Side-chain swaps in a minibinder against bacterial glutaredoxin

The target, a bacterial glutaredoxin: MSTTHEKIDQIVKGHPVVLFMKGTAQFPMCGFSGRAIQILKACGVDKPHTVNVLEDDEIRQGIKDYANWPTIPQLYVKGEFIGGSDIMMEMYQSGELQPLLAA

The starting binder, 79 residues long: SLAVEKKVQKLKKLVYKGGLSKEEVKEYMKIVFELMKEMADIFEKTESPKIKEKLRELIQILFGIEGILYATSEEYYDP

Predicted structure:
């Protein structure tokens, strides 16, 4: 297990809601990352733990391998990978995302 | 009064004209990211709420531009 993998594992298990994204919650730097933050806000999650992958290329590459998911953003809830922007929108629209984040 | 605002508006005009080649899409997406980096740096350094709010408005324009470029050619997209 790589040092990057261990770091990612500690991050996703150390916080109830983790979003790996481009930019910050206050200043997203990709439309998909901006949408992910707005969905979390709409679900009542105002202060998720965010990781700006543009600041750390090892994390950016490592997170794709960690979840076996090729894109950013990536949402983790209670240590489990949920999905990216499209999955988050689908789950939000279906009403499945809100209780997952509240539980 | 922000120099970055003029650059964003210029890029918006170029992209919204339509008829972009694959080379232009790649070039303009690179410019989008460079402008986002410049704006992020200003955002972090400024103490002005007015400038921060202007930057949030400009980044939304860049998100729109990004969407048009992505729809034109997905080959440039670095997820």
């Amino acid at each position: 297990m790589s040092t990057t993998h261990e770091k990612i594992d500690q991050i996703v298990k150390g916080h109830p809601v983790v979003l790996f994204m481009k930019g910050t919650a206050q200043f997203p730097m990709c439309g998909f990352s901006g949408r992910a933050i707005q969905i979390l806000k709409a679900c009542g999650v105002d202060k998720p733990h965010t990781v700006n992958v543009l600041e750390d290329d090892e994390i950016r590459q490592g997170i794709k391998d960690y979840a076996n998911w090729p894109t950013i953003p990536q949402l983790y809830v209670k240590g489990e990978f949920i999905g990216g922007s499209d999955i988050m929108m689908e789950m939000y629209q279906s009403g499945e995302l809100q209780p997952l984040l509240a539980a | 009064s922000l120099a970055v605002e003029k650059k964003v508006q210029k890029l918006k005009k170029l992209v919204y004209k339509g008829g972009l080649s694959k080379e232009e899409v790649k070039e303009y997406m690179k410019i989008v990211f460079e402008l986002m980096k410049e704006m992020a740096d200003i955002f972090e350094k400024t103490e002005s709420p007015k400038i921060k709010e202007k930057l949030r408005e400009l980044i939304q324009i860049l998100f729109g531009i990004e969407g048009i470029l992505y729809a034109t050619s997905e080959e440039y997209y670095d997820p």

The site centres on a target loop, Q26 to C30, and the helix residues G31 and F32 that follow it. The binder starts with its second and third helices against this stretch, while its tail loop reaches target K22, R60, T71 and I72. All structures and outcomes here are computed rather than measured, and each ranking expresses how favorably a variant's predicted interface is judged. Every step modifies the incumbent, the best design so far, and is compared with it.

1. What happens when the binder takes M36F in helix 2, I59Q in helix 3 and P79Q in the tail? It ranks higher and becomes the incumbent. F36 rests on target M29 as the methionine did. Q59 keeps the contact with target F27 and adds a hydrogen bond to the P28 backbone, which isoleucine's side chain cannot make. Position 79 trades target T71 and I72 for a bond from its own backbone to R60. Binder E66 and Y70 also settle against target C30 and F32, respectively. No single swap can take the credit.

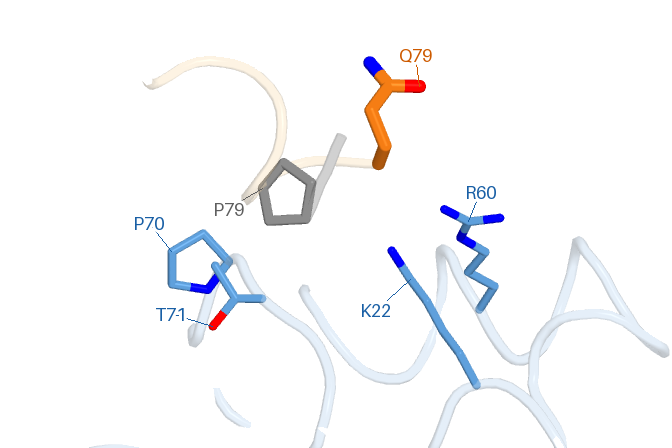
P79Q near target K22, R60, P70 and T71, with the old side chain gray, the new one orange and the target's residues blue. Only one of the repeated predictions is pictured each time, with dashes for its possible hydrogen bonds; the text goes by what most predictions agree on, which may be fewer bonds.

2. How do A40L and F43N fare together in helix 2? The pair ranks far lower. L40 still meets target F27, but N43 only grazes it, whereas F43 lay against both Q26 and F27. Binder K37 also leaves target M29. Losing the aromatic cover at 43 is a plausible cause, though the bulkier leucine may contribute.

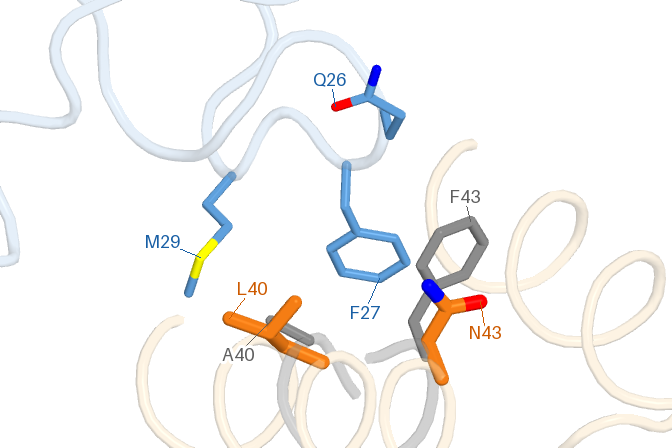
A40L and F43N beside target Q26, F27 and M29.

3. What about K37I and A40M in helix 2, with Y77W in the tail? This variant ranks much lower. I37 stays on target M29, M40 reaches M29 as well as F27, and W77 finds target F32 where the incumbent's tyrosine has no stable partner. Binder F43, however, loses target Q26. The added hydrophobic bulk may disturb how the helix sits, but the contacts do not clearly explain so large a drop.

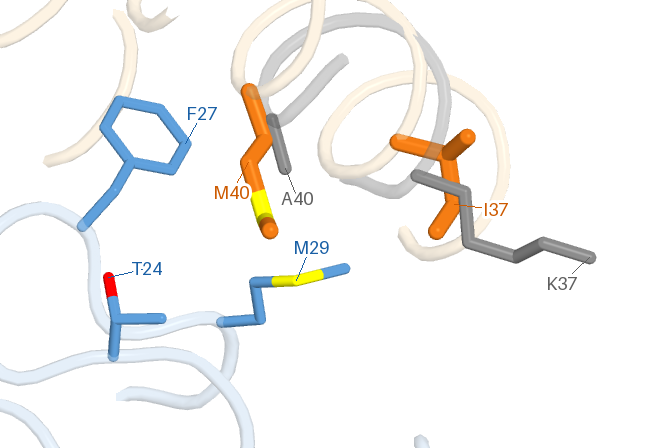
A40M and K37I with target T24, F27 and M29.

4. Where do Q59A and E66Q, both in helix 3, leave the design? Far lower in rank than the incumbent. A59 touches target F27 but cannot bond to the P28 backbone. Q66 retains glutamate's hydrogen bond to the target G31 backbone while losing contact with C30, and binder R56 gives up its bond to the target Q26 backbone. Either swap could loosen this helix's modelled hold on the loop.

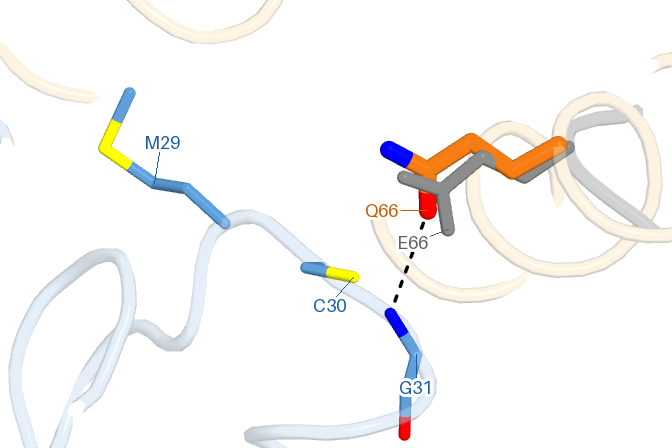
E66Q next to target M29, C30 and G31.

5. What does F36E do on its own? It ranks far lower. The glutamate still lies against target M29, so the partner is unchanged and the chemistry is what differs. A carboxylate is costly to shield from water, and methionine offers no opposite charge in return, which suggests that this spot prefers a nonpolar side chain.

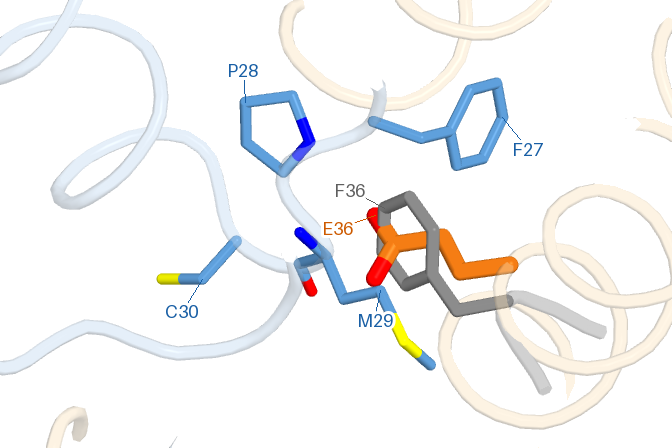
F36E with target F27, P28, M29 and C30.

6. Suppose helix 3 carries Q59F and F63S instead? The result ranks much lower, and the binder cannot be placed reliably on the target. In the incumbent, Q59 bonds to the target P28 backbone and F63 covers target P28, C30 and G31. Removing both the amide and that cover may be responsible, though there are no dependable new contacts to inspect.

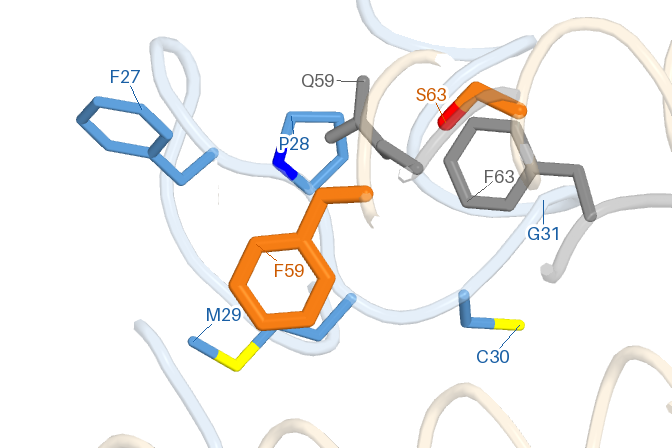
F63S and Q59F along target residues F27 to G31.

7. How does the lone swap R56Y in helix 3 compare? It ranks higher and is carried forward. Tyrosine preserves arginine's hydrogen bond to the target Q26 backbone and also leans on F27. Binder L55 regains its starting contact with target F27, while binder F63 slips off P28. The benefit probably comes from pairing a hydrogen bond with a ring that helps enclose the target's phenylalanine.

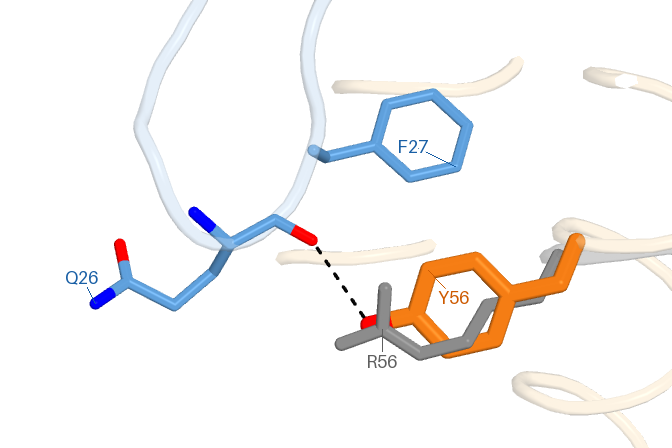
R56Y beside target Q26 and F27.

8. What follows from F36Y in helix 2 together with E66R in helix 3? The design ranks far lower, with no trustworthy arrangement of the complex. Y36 adds a hydroxyl to a ring that sat on target M29. R66 puts a longer, positive side chain where glutamate met target C30 and bonded to the G31 backbone. Either could be disruptive, and this step cannot separate them.

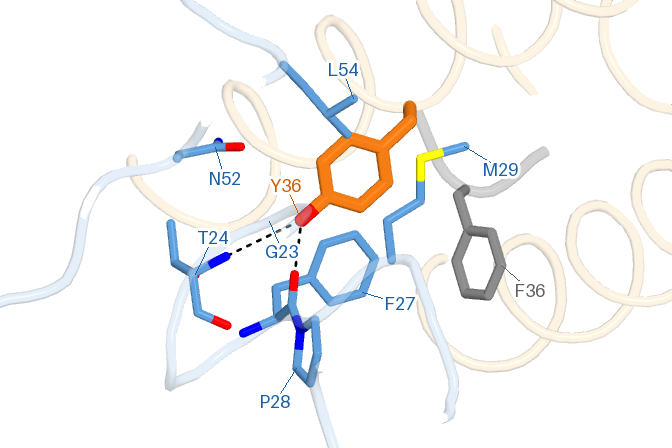
F36Y among target residues including F27, P28, M29 and L54.

9. And if F36M, Q59L and Y77D are made at once? The trio ranks lower. M36 remains on target M29, L59 touches target F27 and P28 without the backbone hydrogen bond, and D77 merely brushes target K22 and T71. Binder L55 and Y56 lose target F27, and E66 loses C30. Fresh contacts, from binder F63 to target P28 and D78 to K64, apparently do not compensate.

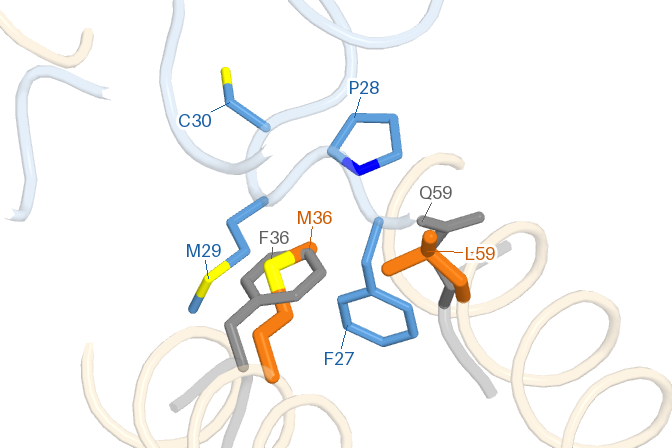
F36M and Q59L with target F27, P28, M29 and C30.

10. What comes of Y56H and Q59M in helix 3? They rank lower than the incumbent. Histidine reproduces tyrosine's contacts with target Q26 and F27. Methionine lies against target F27 and P28 but forfeits glutamine's hydrogen bond, and binder L55 again leaves F27. The resemblance to step 9 suggests that nonpolar contact is a poor substitute for that bond, although position 59 does not change alone in either case.

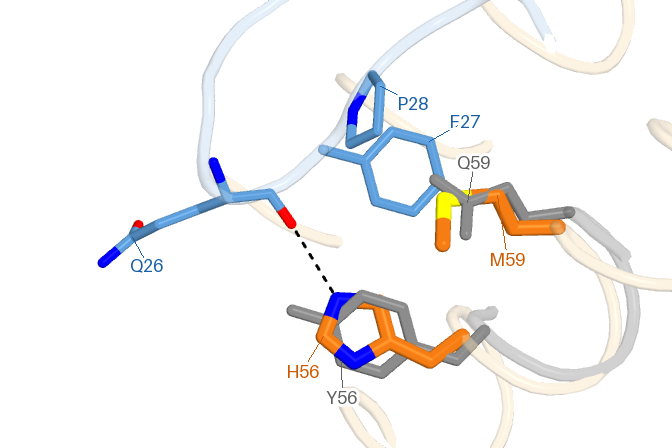
Y56H and Q59M near target Q26, F27 and P28.

11. How does the binder respond to A40E in helix 2 and F63Y in helix 3? It ranks much lower. Both new residues actually touch more of the target: E40 adds M29, while Y63 spans P28 to G31 and bonds to the P28 backbone. Meanwhile, binder F43 and Y56 lose their links to target Q26, and L55 loses F27. A charge beside nonpolar residues, or neighbors displaced by the larger side chains, may outweigh the gains.

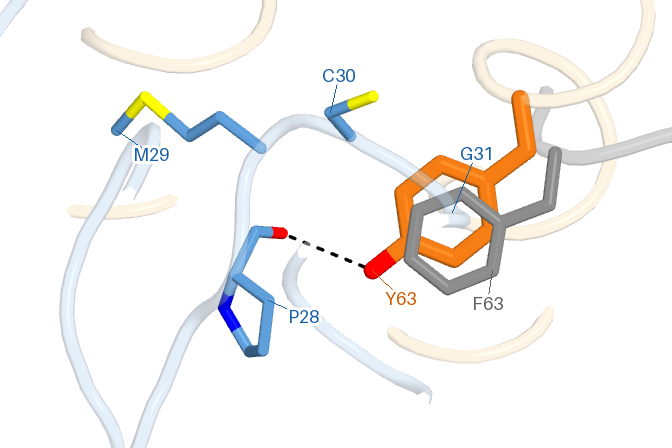
F63Y against target P28, M29, C30 and G31.

12. Does F63L alone change the ranking? Yes, it ranks far lower, and the prediction settles on no convincing placement. Leucine is hydrophobic too, so that property seems insufficient here. Phenylalanine's flat face may suit target C30 and G31, where glycine leaves the backbone exposed, better than a branched side chain does.

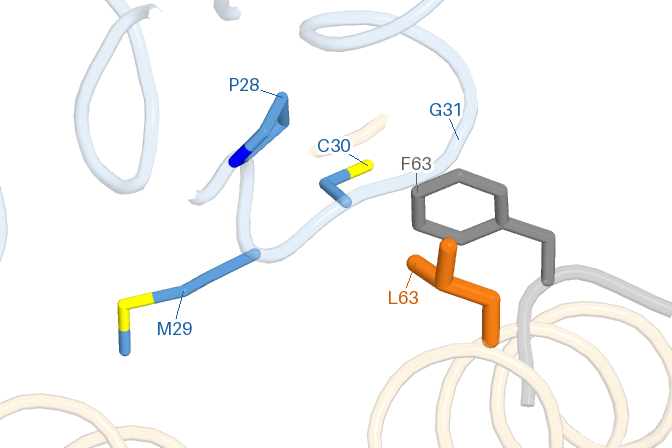
F63L with target P28, M29, C30 and G31.

13. What is the effect of E66S? This swap ranks far lower, leaving the binder's position uncertain. The incumbent's glutamate runs alongside target C30 and hydrogen-bonds to the G31 backbone. Serine can form hydrogen bonds as well, but it is uncharged and probably too short to fill the same role.

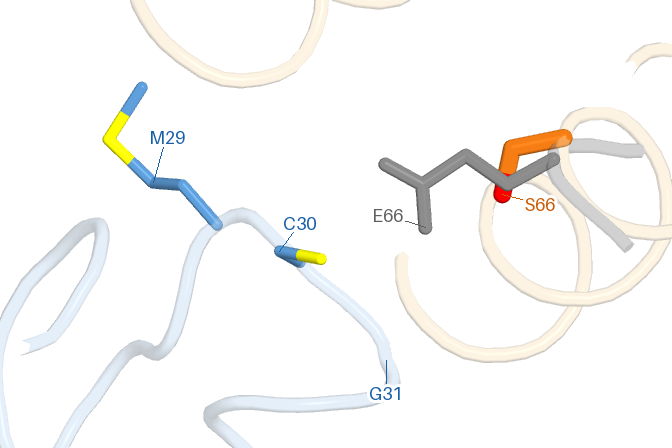
E66S near target M29, C30 and G31.

14. Where does F43S in helix 2 land? It ranks much lower than the incumbent. Serine still touches target F27 but no longer Q26. Binder L55 and Y56 also come away from the target loop, even as binder F63 gains target P28 and M29 and the Y77 backbone bonds to target K22. The large ring at 43 appears to support the whole cluster around target F27, consistent with step 2.

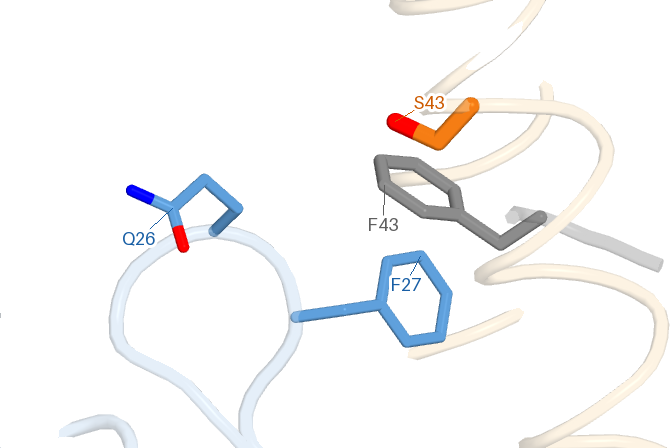
F43S beside target Q26 and F27.

15. What does D78N do in the tail? The ranking holds about level, and the incumbent keeps D78. Asparagine maintains the contact with target F32, adds T71 and bonds to the I72 backbone. These additions bring no clear predicted benefit, and the negative charge seems dispensable in this setting.

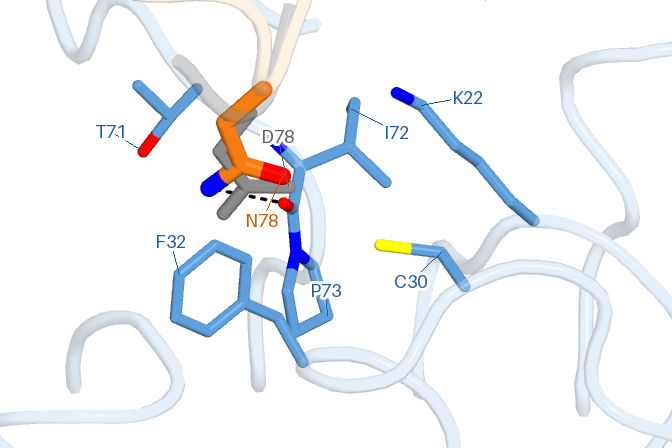
D78N among target residues including K22, F32, T71 and I72.

16. How does E66Y turn out? It ranks far lower, and no reliable docking emerges. Tyrosine has the reach that serine lacks, so length alone is unlikely to be the requirement. Target G31 begins a helix, where exposed backbone amides commonly favor a negative partner, and that could explain the preference for glutamate.

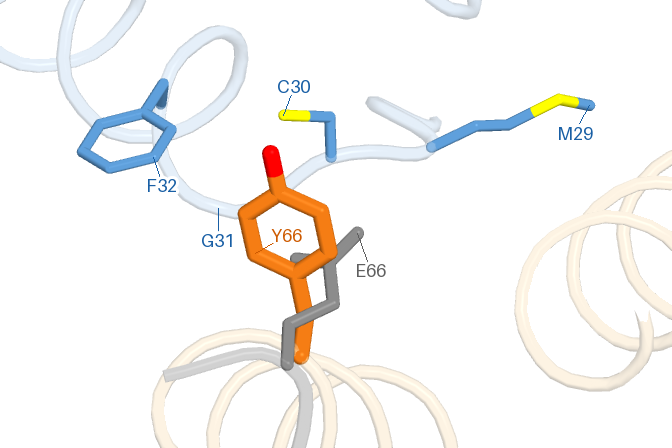
E66Y with target M29, C30, G31 and F32.

17. What happens with F33A in helix 2 and E74P in the tail? The design ranks far higher and becomes the incumbent. A33 gives up phenylalanine's contact with target L54, and position 74 has no consistent target partner before or after. The gains lie elsewhere: binder F36 reaches target C30, Y77 hydrogen-bonds to target K22, and the D78 backbone bonds to target R60. Less bulk may let helix 2 settle, and proline may stiffen the tail, but neither effect is isolated.

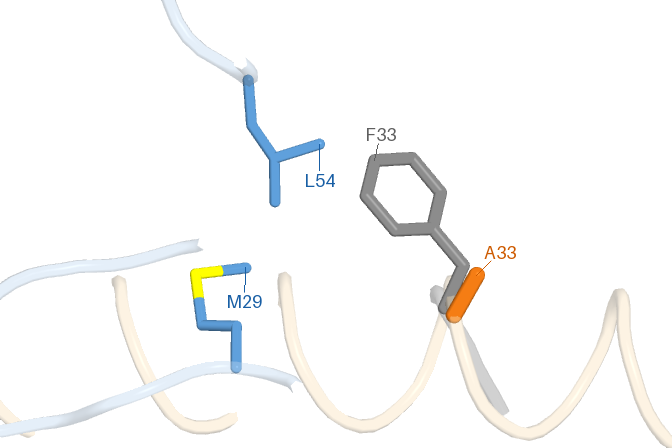
F33A near target M29 and L54.

The best design overall carries F33A, M36F, R56Y, I59Q, E74P and P79Q. It ranks far higher than the start, and its interface is predicted with confidence.

Its sequence: SLAVEKKVQKLKKLVYKGGLSKEEVKEYMKIVAELFKEMADIFEKTESPKIKEKLYELQQILFGIEGILYATSPEYYDQ

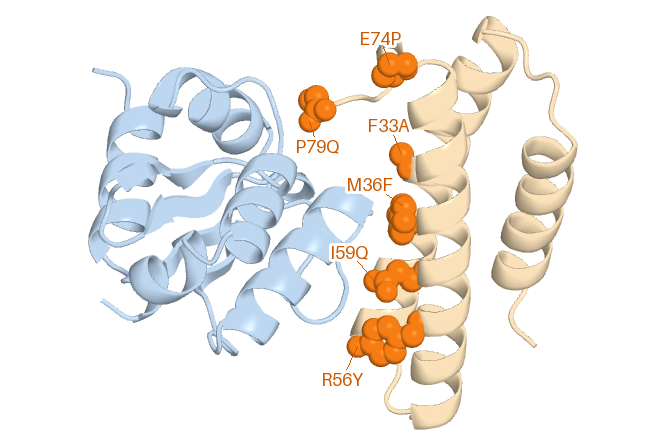
The whole final complex, with the target pale blue, the binder pale orange and the side chains that differ from the start as orange spheres.

What, then, does this target want from a binder? The predictions favor a largely nonpolar cradle for target F27 and M29, built from binder F36, M39, A40, F43, L55 and Y56, with F63 over target C30 and G31. Single swaps support phenylalanine over glutamate at 36, over serine at 43 and over leucine at 63, and tyrosine over arginine at 56.

They also favor side chains that hydrogen-bond to the target's backbone: binder Y56 to Q26, Q59 to P28 and E66 to G31. The case for glutamate at 66 rests partly on single swaps, while that for glutamine at 59 comes only from combinations. Binder Y70 and Y77 cover target F32, and tail residues 77 to 79 make polar links to target K22, R60, K64 and I72. Alanine at 33 and proline at 74 are favored as a pair, despite making no steady contact themselves.

The predictions argue against a negative charge at binder position 36, a small polar residue at 43, and the tested replacements for F63 and E66. Enlarging A40 also looks unfavorable, though it is only tried alongside other swaps. Extra contacts are best avoided when they cost the existing fit around target Q26 and F27.